Designing a minibinder against a polyhydroxyalkanoic acid system protein

The chemical problem at this site is how to cover a surface rich in methionine and phenylalanine and bordered by glutamine and lysine. Methionine is oily and flexible, so it can settle against many partners but offers little fixed shape to recognize. A binder must bury such side chains without stranding the polar groups beside them.

The target is a polyhydroxyalkanoic acid system protein from Alphaproteobacteria: MSKPVVVTIPHQLGRAEARRRIEEGLGRLTGQFAAMGRTEHAWDGDVMRFAVAAMGQEVTGTIAIADQDVTLNVMLPGFLAMLANKVKGQIQREGQVLLEDKRR

The starting binder is a helical protein of 90 residues: MSEEAKDFFQSVFSFLEIIEEFFSKNKKYVKEFFEENGFEDEVYNFLKLIEKVVEEEAKELSEEEKKEILEKAEKLLDRLYEILEEIENL

Here is the predicted structure of the unmutated complex.
């Protein structure tokens, strides 16, 4: 069984800056899990597909970059599905910070 | 200890702490989830795998570092086993 977690985070950065920050943030967010296993990702236009495999678990998903928001779709397998609401909240908090317009 | 080893153990312990906190604060929900979906055995298998991997990665450490790492792992895993038993008995 797998359970999708879908989060949409608004931004005012434009696609290029949002994409740059997403790649930076992905490094931080998956570094903890990637240190225990393997990670991969690939871009198809403004949609990134990712997979993280560690400790007998595989988490996959997509990150879609749009002009005014980013939509993250994460598939949580097996017992990890019980964490869906916690993961959704974490992604929302981390994503809002990551994509915050700091008047650069 | 190498930077890579520090990152590995920190990641493992952080993940275990997240699971421990979630189970501890949501025991009824976790019990209902296991009853509706299964996966309790998968959690036990996951914890056993974590223990095995931590032990293997710790073999390259000094005896002092190995002791510290294994004691921390044992403490977290024991706490998780206790919480899982509490959840079973709700």
């Amino acid at each position: 069984m797998s359970k999708p977690v879908v989060v949409t985070i608004p931004h005012q950065l434009g696609r290029a800056e949002a994409r740059r920050r997403i790649e930076e943030g992905l490094g931080r967010l998956t570094g903890q899990f990637a240190a225990m296993g393997r990670t991969e990702h690939a871009w198809d236009g403004d949609v990134m597909r990712f997979a993280v495999a560690a400790m007998g678990q595989e988490v996959t998903g997509t990150i879609a970059i749009a002009d005014q928001d980013v939509t993250l779709n994460v598939m949580l397998p097996g017992f990890l599905a019980m964490l869906a609401n916690k993961v959704k909240g974490q992604i929302q908090r981390e994503g809002q910070v990551l994509l915050e317009d700091k008047r650069r | 200890m190498s930077e890579e080893a520090k990152d590995f153990f920190q990641s493992v312990f952080s993940f275990l702490e997240i699971i421990e906190e979630f189970f501890s604060k949501n025991k009824k929900y976790v019990k209902e989830f296991f009853e509706e979906n299964g996966f309790e055995d998968e959690v036990y298998n996951f914890l056993k795998l974590i223990e095995k991997v931590v032990e293997e990665e710790a073999k390259e450490l000094s005896e002092e570092e190995k002791k510290e790492i294994l004691e921390k792992a044992e403490k977290l895993l024991d706490r998780l086993y206790e919480i899982l038993e509490e959840i079973e008995n709700l």

All structures and changes in binding described here are computed, and none has been checked by experiment.

At the start, the binder's first helix meets target M36, M55, M82, L83 and K86. Its second helix gathers around target M82, and its third runs from target F79 to the loop residue M55. Each candidate is made from the current lead, initially this design, and compared with it.

The first candidate is F8W+V43M. Binder F8, in the first helix, rests on target M36 and M55, while V43, in the third, rests on F79. The pair is predicted to diminish binding greatly. W8 keeps those partners and adds a hydrogen bond to the target's A35 backbone, and M43 still reaches F79. The contacts do not explain the loss, though either larger side chain might crowd the fit.

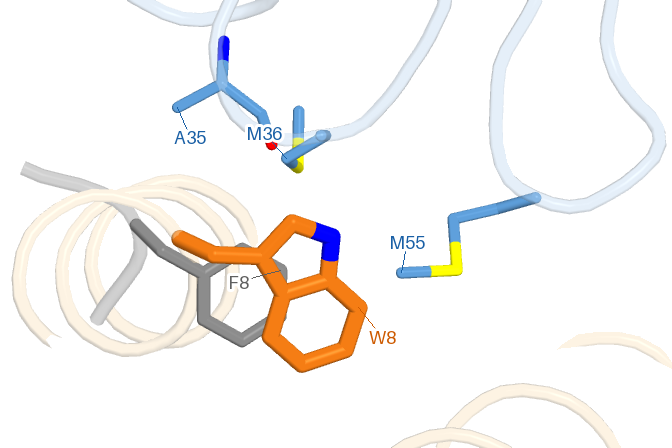
F8W near target A35, M36 and M55, with the old side chain gray, the new one orange and target residues blue. Throughout, dashed lines are the polar contacts of just the one model drawn; some don't hold up in repeat predictions, and the text doesn't count them.

Y29F removes the hydroxyl from a second-helix tyrosine that lies against target M82. This candidate is a far poorer predicted binder, and the model cannot place it reliably on the target. The ring remains, so the hydroxyl may matter for solvation or for organizing the binder itself.

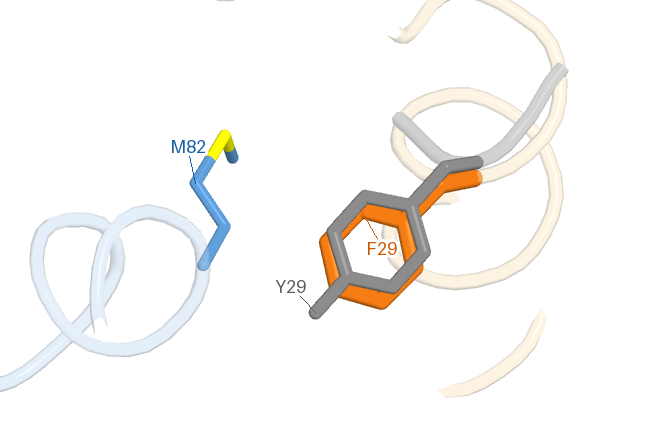
Y29F, laid onto the earlier design's pose, beside target M82.

E42M+F46Y alters the third helix, where E42 grazes target G78 and F79, and F46 contacts M55, Q57 and F79. It comes out far behind in the prediction, with no dependable binding arrangement. Removing a charge at the rim or pushing a hydroxyl between oily side chains could each be costly, and this candidate cannot separate the two.

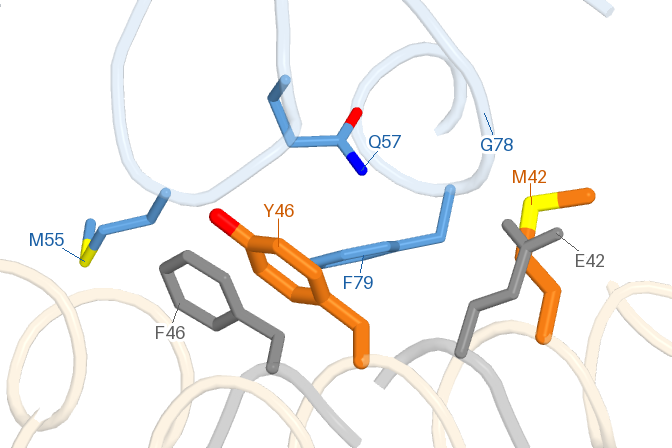
F46Y and E42M with target M55, Q57, G78 and F79.

Q10E puts a charge on a first-helix position that has no lasting contact with the target. Predicted binding is essentially unchanged. E10 also stays clear of the target, which probably explains the tolerance. Elsewhere, binder E42 gains a hydrogen bond to target Q57 and binder F33 leaves target M1.

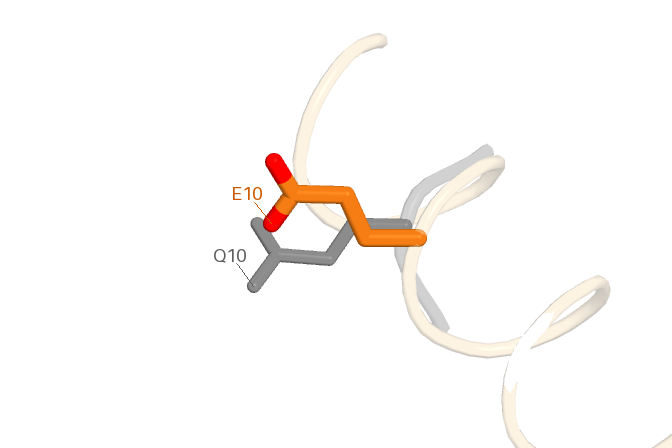
Q10E, with no target residue close enough to draw.

V43P replaces the binder valine that touches target F79. The mutation is computed to be strongly unfavorable. P43 still meets F79, and binder F33 and F34 now do too, but binder Y29 loses target M82 and binder F33 loses M1. Proline lacks the backbone NH used in helical hydrogen bonding, so it plausibly distorts the third helix and shifts its neighbors.

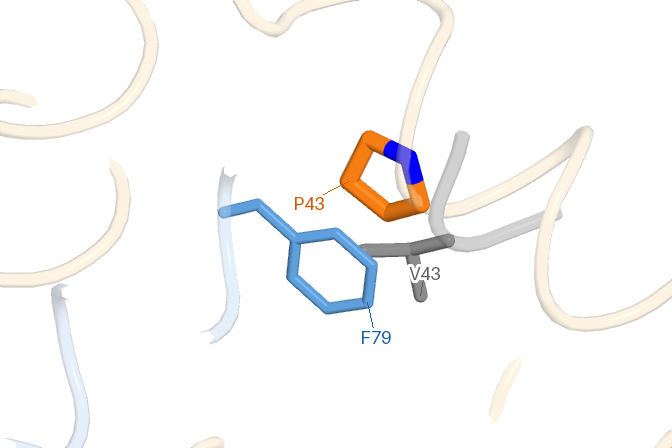
V43P beside target F79.

In F39N+L49F, the binder exchanges a ring that covers target M1, G78 and F79, and a leucine that touches M55. The result is inferior by the score. N39 only brushes G78 and F79, while F49 stays on M55. Binder F15 gains M55, but F8 loses it and F46 loses target Q57. Lost coverage at position 39 is a likely cost, although the added bulk at 49 may contribute.

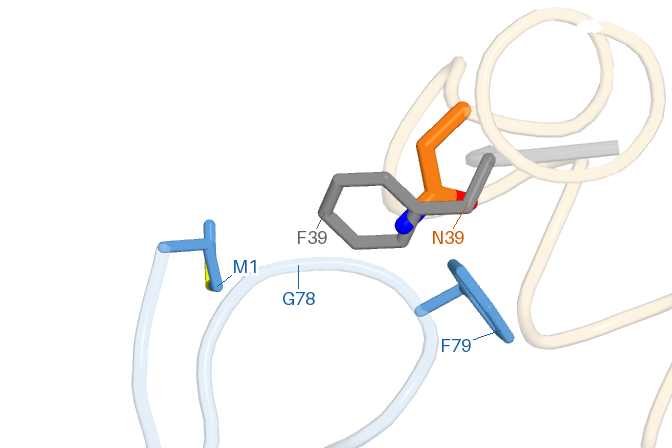
F39N with target M1, G78 and F79.

F8I+S11Y changes the first helix, where F8 contacts target M36 and M55 and the small S11 lies against M36. Predicted binding falls steeply, and no trustworthy complex emerges. Isoleucine may lack the reach to span the methionines, or tyrosine may be too large for the space serine occupies.

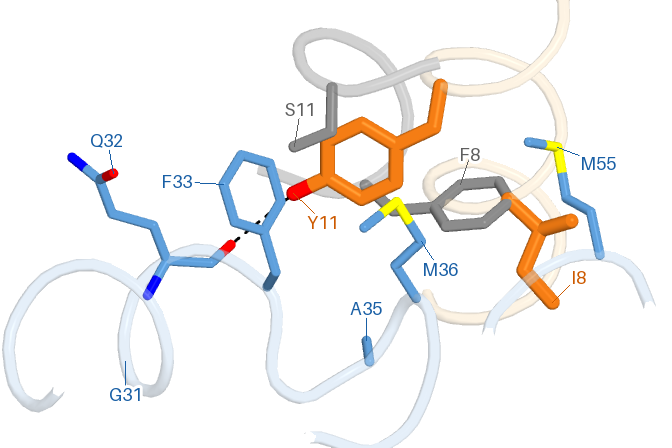
S11Y and F8I with target G31, Q32, F33, A35, M36 and M55.

E42L changes only the binder glutamate that skims target G78 and F79. It is far inferior by the score, and its position on the target is uncertain. Since E42M also appears in a candidate that falls far behind, this position probably needs polar character, even with a target phenylalanine close by.

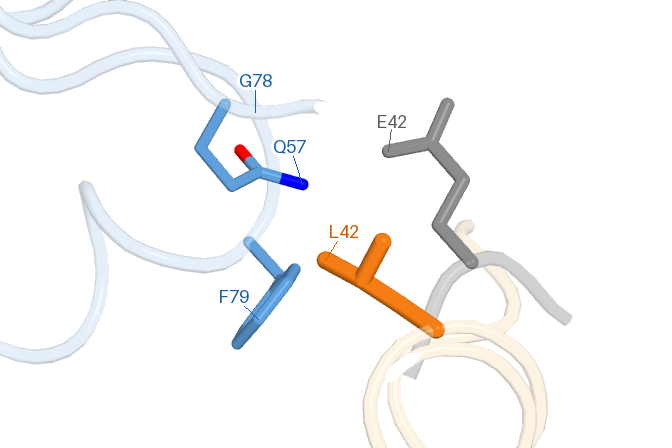
E42L, laid onto the earlier design's pose, near target Q57, G78 and F79.

V53R replaces a third-helix valine that touches target M55. This mutation is predicted to boost binding. R53 keeps the M55 contact, while in the first helix S14 gains target Q32 and F15 gains target F33 and M36. Arginine's hydrocarbon stem can lie along methionine with its charged tip in water, and this may let the first helix seat more fully. The candidate becomes the current lead, so R53 is carried forward.

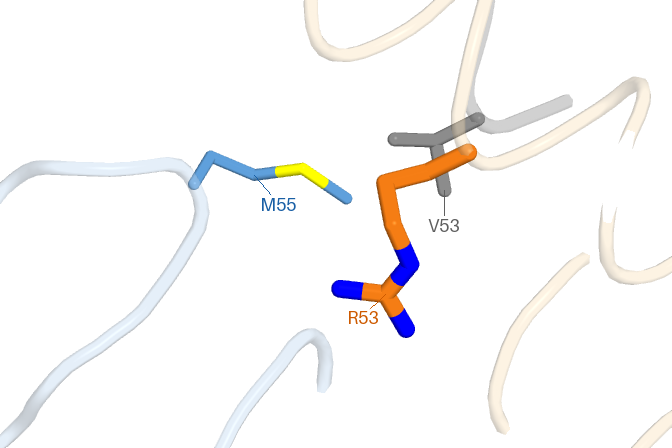
V53R beside target M55.

S11F+F15I moves an aromatic ring along the first helix. In the current lead, S11 touches target A35, and F15 touches target Q32, F33 and M36. The candidate comes out behind in the prediction. F11 reaches target F33 and M36, but I15 makes no sustained contact and binder S14 loses Q32. New contacts from binder D7, F8 and R53 do not compensate, suggesting that the ring is better placed at 15 than at 11.

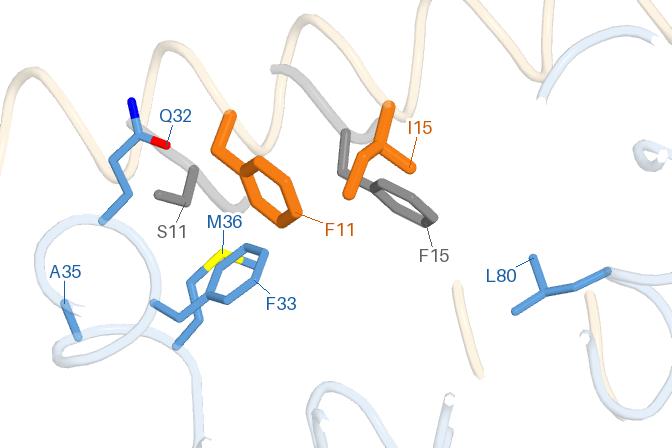
S11F and F15I with target Q32, F33, A35, M36 and L80.

L49K introduces a charge where the binder's leucine meets target M55. The prediction is about level with the current lead, which stays. K49 still lies against M55, and R53 gains a hydrogen bond to the target's M36 backbone. Lysine's methylene groups apparently stand in for leucine.

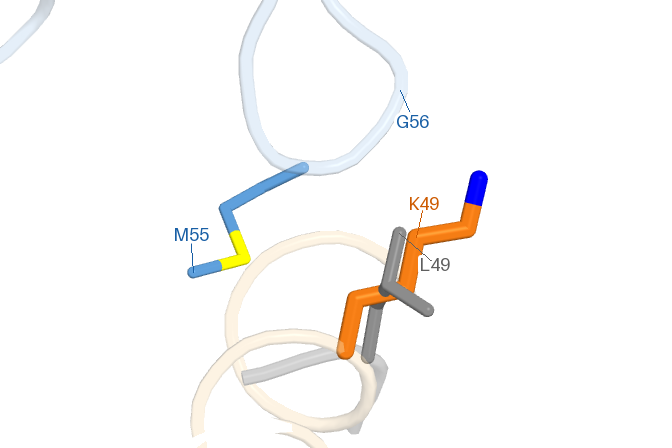
L49K near target M55 and G56.

F22V+F39Y changes a first-helix ring that touches target M82 and L83, and a third-helix ring that touches M1, G78 and F79. The combination is a better predicted binder. V22 contacts L83 and K86, while Y39 keeps G78 and F79 and hydrogen bonds to the M1 backbone. Binder E21 forms a salt bridge with target K86, F15 reaches L80, and R53 bonds to the M36 backbone. The smaller valine may let the helix approach more closely, and tyrosine adds polarity without giving up the ring, but neither can be credited alone. Both mutations are kept in the new current lead.

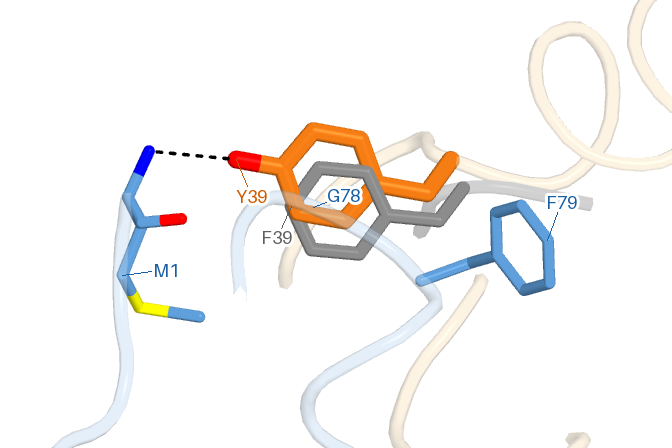
F39Y with target M1, G78 and F79.

D7L replaces a first-helix aspartate that makes only glancing contact with target A35. The mutation is computed to be about neutral and is not kept. L7 does settle against A35, but an alanine at the edge of the site probably offers too little surface to matter.

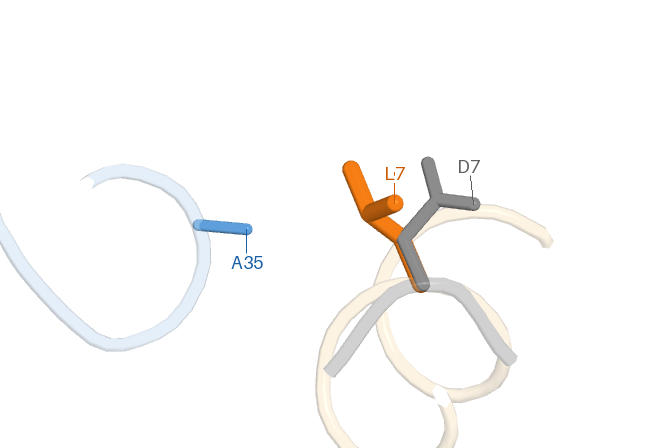
D7L beside target A35.

F46W+L49M changes binder F46, which spans target M55, Q57 and F79, and L49, which touches M55. Together they are predicted to diminish binding. W46 keeps M55 and F79 but loses Q57, while M49 touches M55 and G56. Because position 49 accepts lysine, the bulky tryptophan is the likelier cause, although it is not tested alone.

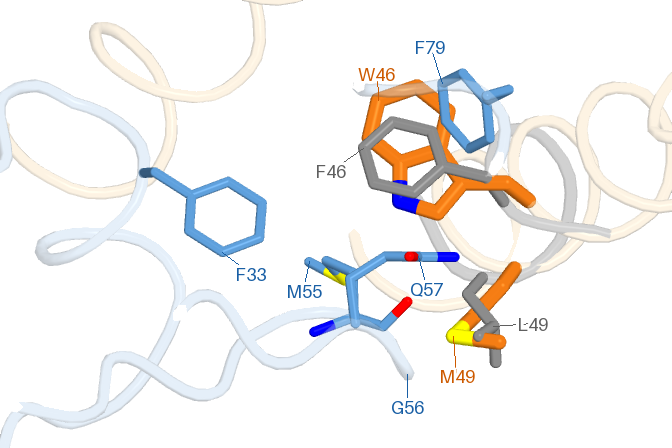
F46W and L49M with target F33, M55, G56, Q57 and F79.

L49R puts arginine in place of the same leucine beside target M55. Predicted binding hardly moves, and the current lead stands. R49 touches M55 and G56, while binder Y29 loses target M82. As with lysine, the tolerance suggests a partly exposed position where an aliphatic stem is enough.

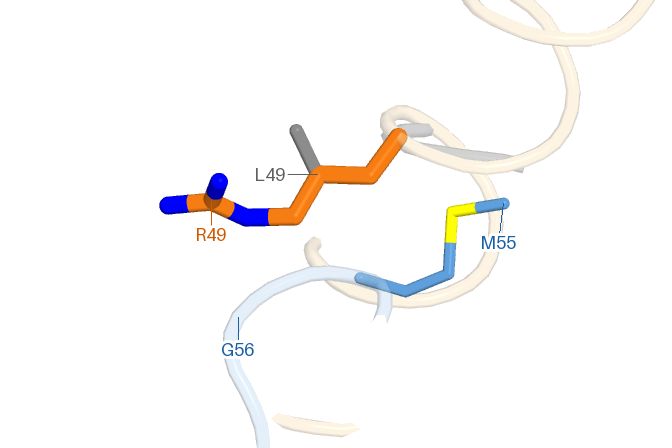
L49R near target M55 and G56.

I18F enlarges a first-helix residue that lies against target K86. It is a poorer predicted binder. F18 spreads across target L83, K86, V87 and Q90, but binder F15 loses L80 and L83, and R53 loses its bond to the M36 backbone. The ring may prop the helix away from the target, so that a local gain costs contacts elsewhere.

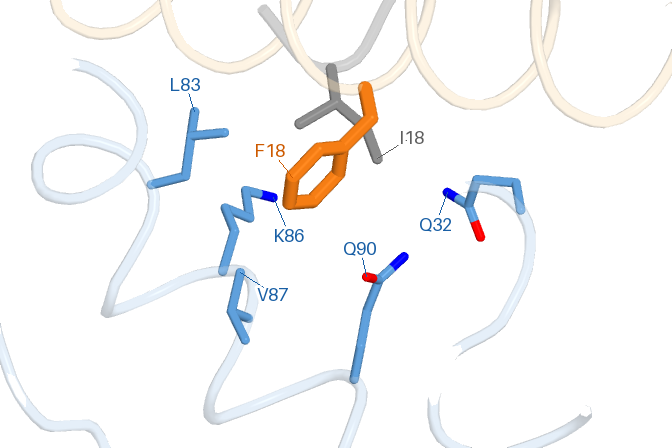
I18F with target Q32, L83, K86, V87 and Q90.

F8P+R53K changes binder F8, which contacts target M36 and M55, and R53, which touches M55 and bonds to the M36 backbone. The pair is computed to be unfavorable. P8 touches only target A35, while K53 contacts both methionines without the hydrogen bond. The lost ring, proline's strain on the helix and the lost bond could all contribute.

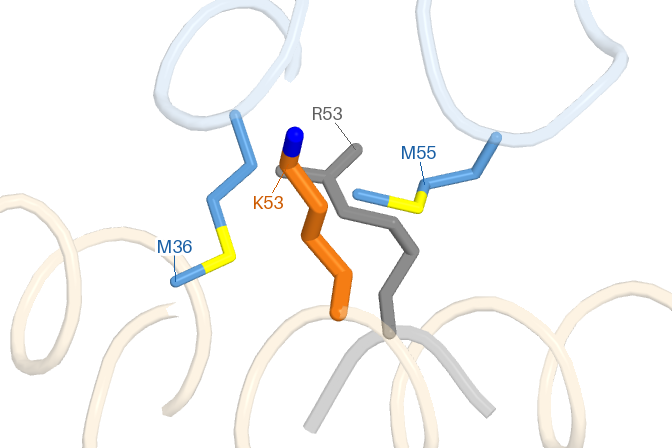
R53K with target M36 and M55.

The best design overall carries F22V+F39Y+V53R. It is far superior to the start by the score, and its interface is predicted with confidence: MSEEAKDFFQSVFSFLEIIEEVFSKNKKYVKEFFEENGYEDEVYNFLKLIEKRVEEEAKELSEEEKKEILEKAEKLLDRLYEILEEIENL

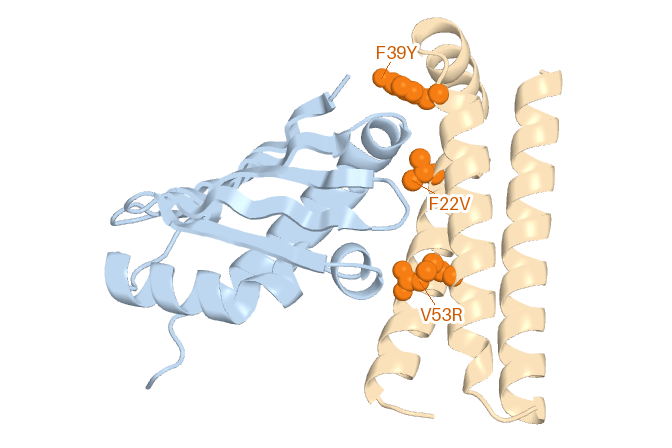
The final complex, with the target pale blue, the binder pale orange and side chains that differ from the start as orange spheres.

The predictions favor a broad hydrophobic face with polar groups at its rim. Binder F8 and F46 hold target M55 along with I50, with F8 also covering M36 and F46 covering F79. Binder F15 lies among target F33, M36, L80 and L83. Target M82 is surrounded by binder F23, Y29, V30, F33 and F34. Phenylalanine appears to suit positions 8, 15 and 46, although their replacements are only tested in pairs. Compact aliphatic side chains are favored at binder positions 18, 22 and 43.

At the rim, the predictions favor binder R53, Y39 and E42, which in the final model hydrogen bond to the target backbone at M36, M1 and F79, respectively. Binder E21 pairs with target K86, and Y29 is best left with its hydroxyl. Positions 7, 10 and 49 tolerate changes in charge. The predictions argue against proline in the contacting helices, an oily residue at 42, a ring at 18, and bulk that wins local contacts while displacing the rest of the interface.